The target is a luciferase-like domain-containing protein from Actinomycetes.

Target sequence: MKKFGFLSFGHYAIGHQCGITAADSLKQSLDFAQAADNLGVNGAYFRVHHFAPQAASPIPIMSAIAGSTKHIEVGTGVIDMRYENPYYLAEEAAALDLLSDGRVALGVSRGSPEPAKDGWRAFGYDAEQKNGSDMARRKFLQLLSAVRGEAVAEADTLERQYPQMYQPGTPLPIFPHSPASTGGFGGAPAPTPPPCRPPRTASTS

Starting binder: MRYLEVVLDAKKRKVKMTVEYDDGSEEKATIDLRNYDKQTIEFFNYDEDTGEYISGIFYITPDPKNPSKVKLVAN

All structures and outcomes below were computed, and none was confirmed by experiment.

## Mutant 1

In terms of predicted binding, F43R with N45V was a step backward from the starting design. Neither protein docked convincingly, so no contacts explained the effect of these strand 4 swaps.

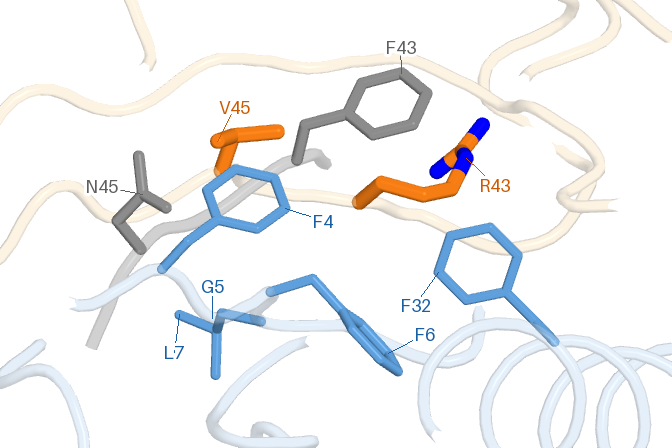
F43R and N45V near target F4, F6 and F32, with the old binder overlaid on the new pose, old side chains gray, new ones orange and target residues blue. These views use one predicted model apiece and draw its polar contacts as dashes; some don't hold up in repeat predictions, and the text doesn't count them.

## Mutant 2

The N45Q/E48W variant was predicted to bind about as well as the start. Q45 grazed target K3, while loop residue W48 lay against target K3 and E73 and formed a backbone hydrogen bond with target M1. These contacts brought no clear gain, and the swaps were dropped.

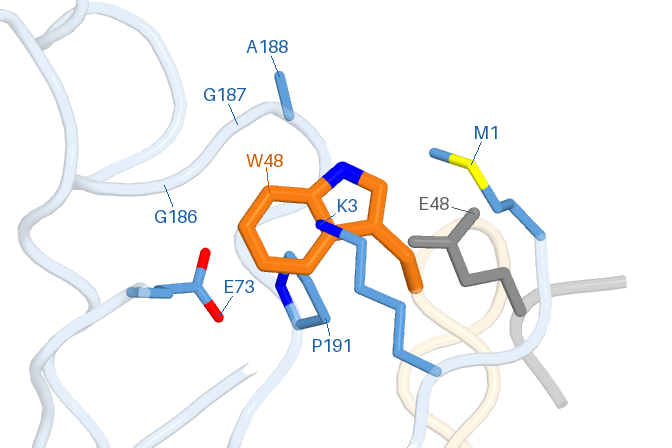
E48W near target M1, K3 and E73.

## Mutant 3

D37I with Y59L appeared to have little effect on modelled binding. Loop residue I37 only brushed target I20 and Q28, and L59 in strand 5 found no lasting partner. Neither was kept.

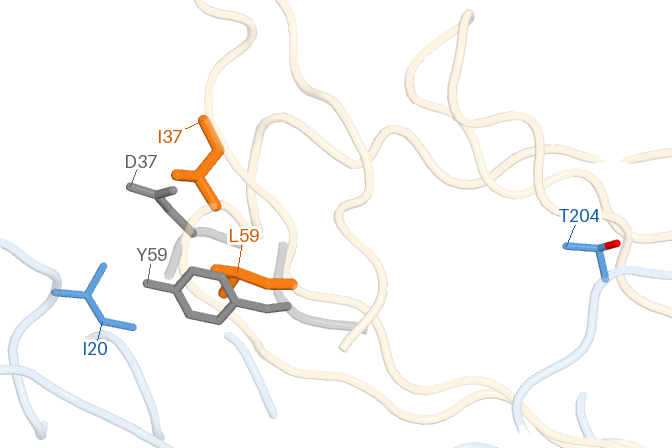
D37I and Y59L, with target I20 and T204.

## Mutant 4

Introduced together, T40P, N45P, Y53V and I57T compromised predicted affinity. No reliable pose emerged. Proline lacks the backbone NH used in sheet pairing, so placing it twice in strand 4 may have hurt.

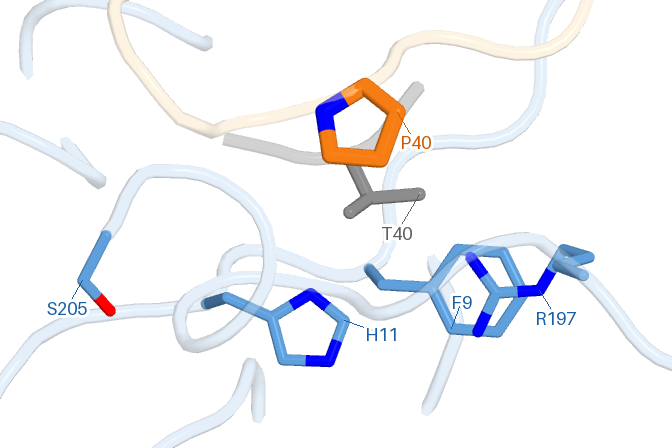
T40P near target F9 and H11.

## Mutant 5

With F44E and D47E installed, the protein was expected to be an inferior binder. Strand 4 traded an aromatic ring for a charge and gained a longer acid, but the pose remained too uncertain to show why this hurt.

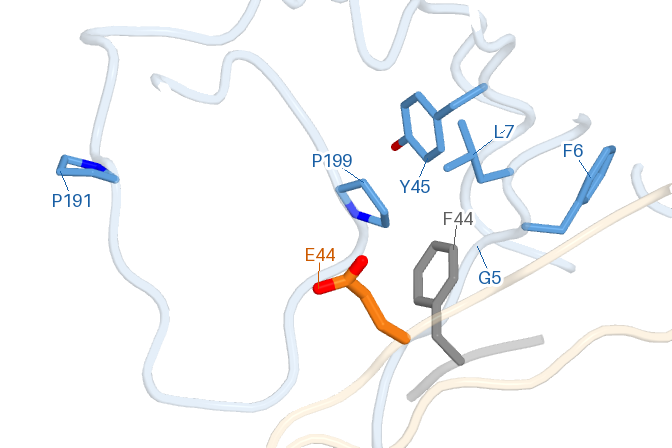
F44E near target G5, F6 and Y45.

## Mutant 6

In this model, I41T with Y53H left the binder worse at binding. The swaps made strands 4 and 5 more polar, though there was again no dependable interface to interpret. The start remained the working design.

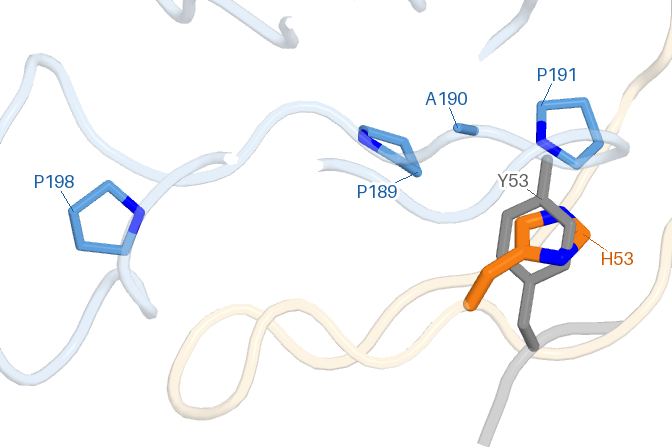
Y53H near target P189, A190 and P191.

## Mutant 7

For predicted binding, Y36I with K38H was an improvement over the start. A defined pose appeared, with I36 resting against target F32 and H38 against target G19. A branched hydrocarbon plausibly suited the phenylalanine ring, but neither loop swap was tested alone. This mutant became the working design.

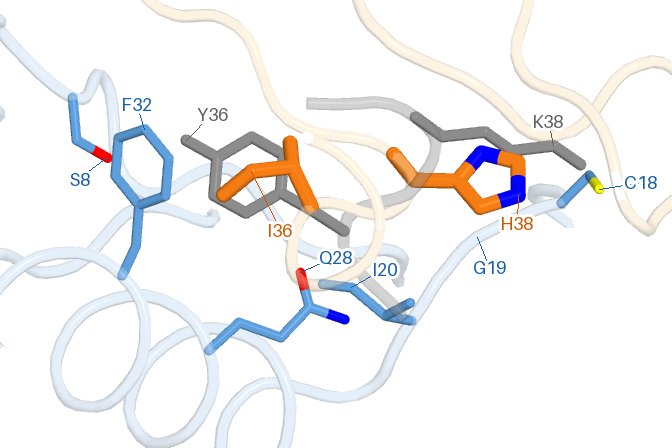
K38H and Y36I near target G19, I20 and F32.

## Mutant 8

The D22N/D37K/E42W/Y46V variant was predicted to bind less avidly than the working design, and its pose became uncertain. Previously, D37 had leaned on target I20 and made a backbone hydrogen bond to target Q28, while E42 and Y46 had paired backbone to backbone with target L7 and K3. D22 had made no stable contact. No single swap could be blamed.

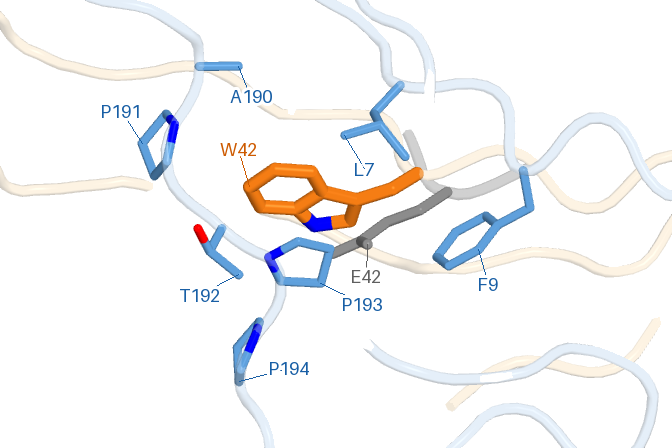
E42W near target L7, F9 and P193.

## Mutant 9

L4F, N35A, D37N and D49E together appeared to impair modelled binding. The binder's new F4 met the target's F4, but A35 lost a light touch on target Q28. N37 and E49 only skimmed the target, giving up hydrogen bonds to its Q28 and M1, respectively. The lost polar contacts may have outweighed the aromatic gain.

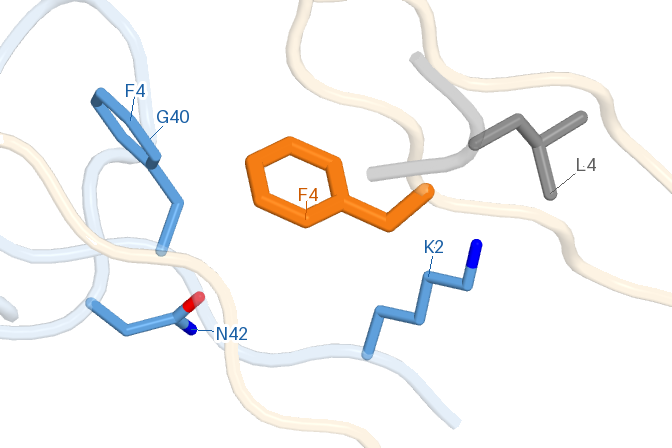
L4F near target K2 and F4, with the old binder overlaid on the new pose.

## Mutant 10

Introducing I36T and Q39D severely compromised predicted affinity, and the binder no longer docked reliably. I36 had covered target F32, while Q39 had lain against target I20 and hydrogen-bonded to target S25. A smaller, polar threonine and a short, charged aspartate probably suited these greasy neighbors poorly.

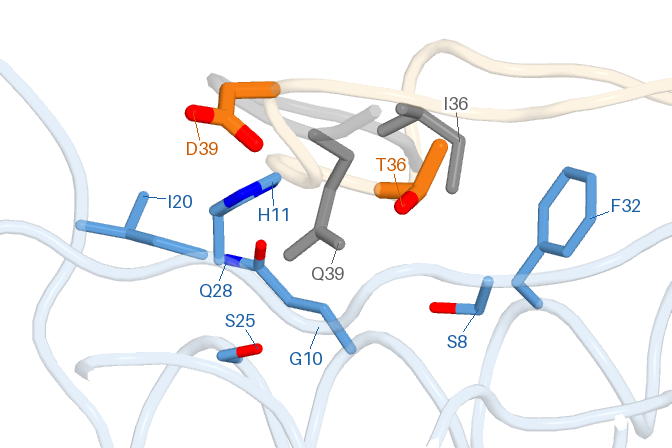
Q39D and I36T near target I20, S25 and F32.

## Mutant 11

With A29R and N45V installed, the protein was expected to be a superior binder. In strand 3, A29 had made no lasting contact, whereas the long R29 hydrogen-bonded to the backbone of target L39. V45 added target K2 to the light contacts N45 had made with target K3 and F4, and binder N75 gained a backbone hydrogen bond to that lysine.

Valine favors strands, which may have helped, although N45V had also been part of the unsuccessful mutant 1. Both swaps joined the working design.

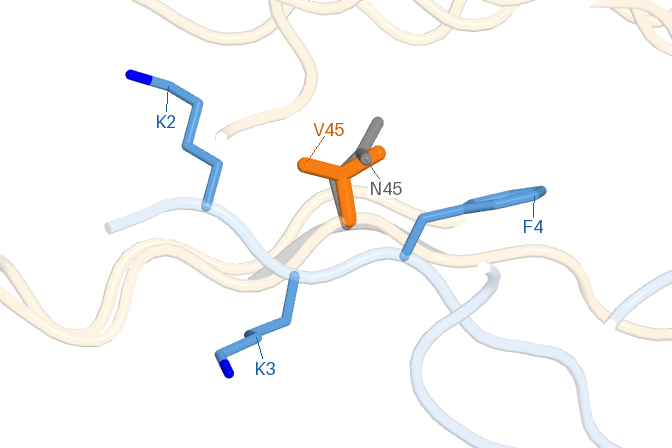
N45V near target K2, K3 and F4.

## Mutant 12

In this model, D37G, Q39L, Y46V and L72V left the binder far better at binding, in a shifted pose. L39 gave up the glutamine's hydrogen bond to target S25 and nestled against target G10, H11 and I20. G37 lost the aspartate's bond to target Q28 and only brushed target G19 and I20. V46 kept the backbone pairing with target K3.

V72, in strand 6, newly reached target F4. Binder M1 and L4 also closed on that ring as binder Y3 and V6 withdrew. Better nonpolar packing, perhaps allowed by a more flexible glycine loop, could explain the gain. All four swaps were carried forward.

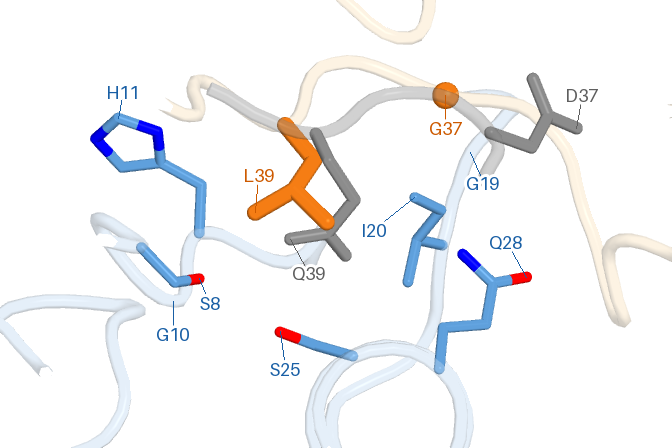
Q39L and D37G near target G10, H11 and I20.

## Mutant 13

In terms of predicted binding, I36V with F44L was a large step backward. V36 retained only a faint contact with target I20, losing those with C18 and G19. L44 kept its backbone bond to target G5 and reached target P193, but lost the ring's packing against target G5, F6 and Y45. Binder L33 also left target F32. The smaller side chains probably filled the interface less well.

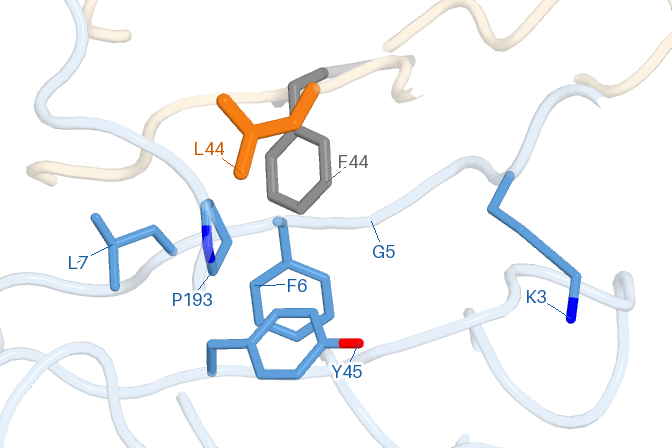
F44L near target G5, F6, Y45 and P193.

## Mutant 14

The V19I/I36V variant was predicted to bind far less avidly than the working design, and had no trustworthy pose. V19, in strand 2, had sat against target L39, where an extra methyl group might have crowded the fit. I36V had now featured in two large losses, though never alone.

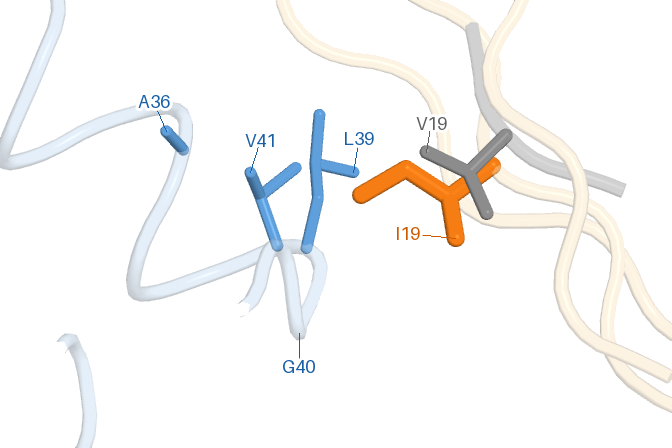
V19I near target A36 and L39, with the variant overlaid on the earlier design's pose.

## Mutant 15

M1W with D32S appeared to impair modelled binding greatly. W1 still met target F4 but lost the methionine's contact with target G40, and S32 lost a slight contact with target D31. Some contacts formed elsewhere, but binder L33 left target F32 and binder N35 lost its hydrogen bond to target D24. The bulky indole may have unsettled the wider interface.

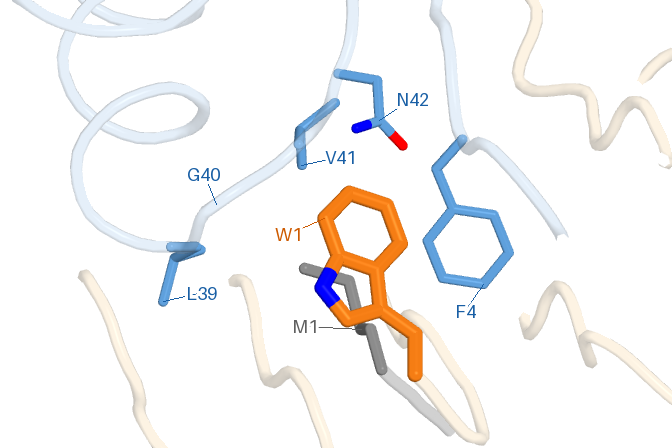
M1W near target F4, G40 and V41.

## Mutant 16

Introduced into the working design, F44L and D49A sharply lowered predicted affinity. L44 held on to target G5 but again missed target F6 and Y45, while A49 could not replace the aspartate's hydrogen bond to the backbone of target M1. The repeat suggested that position 44 favored an aromatic ring, although F44L was never isolated.

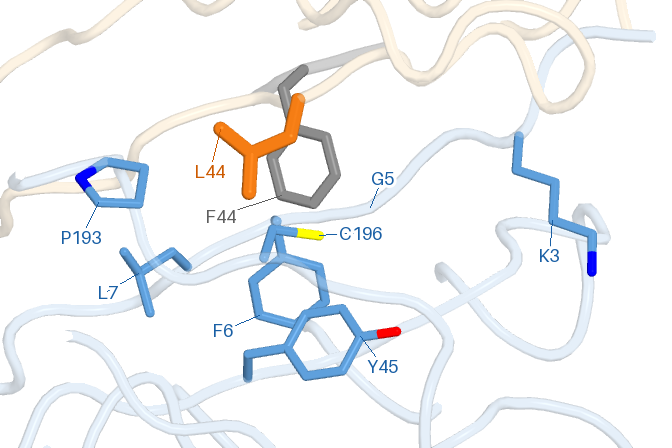
F44L near target G5, F6 and Y45.

## Mutant 17

With Y3F, V15S, E52G and N75Q installed, the protein was expected to be a far inferior binder, and its pose became unreliable. V15 had rested on target F32 and N75 had made a backbone hydrogen bond to target K2, while Y3 and E52 had only grazed target F4 and K2. Serine beside F32 was a plausible cause, but the swaps could not be separated.

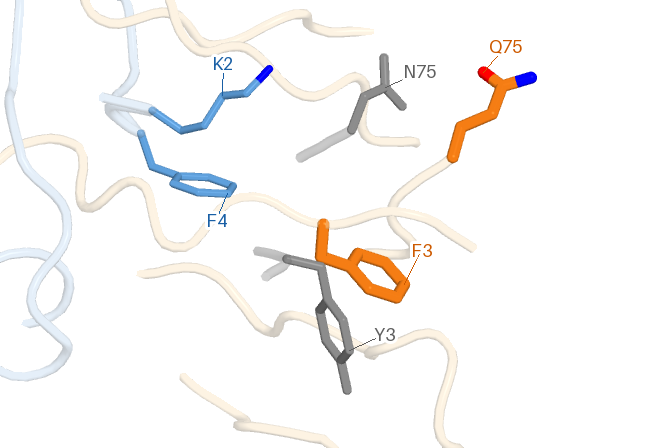
Y3F and N75Q near target K2 and F4, with the variant overlaid on the earlier design's pose.

## What the predictions favored

The best design was mutant 12, carrying A29R, Y36I, D37G, K38H, Q39L, N45V, Y46V and L72V. It had a confidently modelled interface and was predicted to bind far better than the start.

Final binder: MRYLEVVLDAKKRKVKMTVEYDDGSEEKRTIDLRNIGHLTIEFFVVDEDTGEYISGIFYITPDPKNPSKVKVVAN

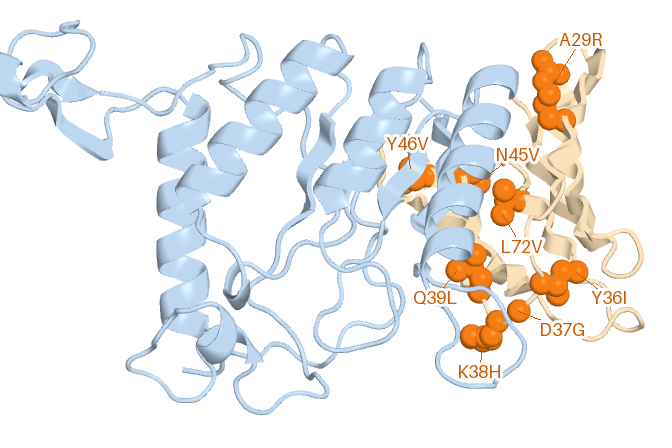
The final complex, with the target pale blue, the binder pale orange and side chains changed from the start as orange spheres.

The predictions favored a binder that extended the target's sheet, with binder positions 40, 42, 44, 46 and 48 pairing through their backbones with target F9, L7, G5, K3 and M1.

Around that strand, they favored nonpolar side chains. Binder V15, M17, I31, L33, I41, F43 and I60 surrounded target F32, and binder M1, L4, V45 and V72 surrounded target F4. The preferred combination also had leucine at 39 against target H11 and I20, an aromatic ring at 44 against target F6 and Y45, isoleucine at 36 and glycine at 37.

Polar residues completed the interface. Binder R34 and D47 formed salt bridges with target D31 and K2, binder N35 and D49 hydrogen-bonded to target D24 and M1, and the long R29 lay along target A35, N38 and L39.

Although every swap was tested in combination, the predictions argued against proline in the pairing strand, smaller side chains at 36 or 44, polar replacements at 15 or 41, aspartate at 39, extra bulk at 1 or 19, and giving up the aspartate at 49.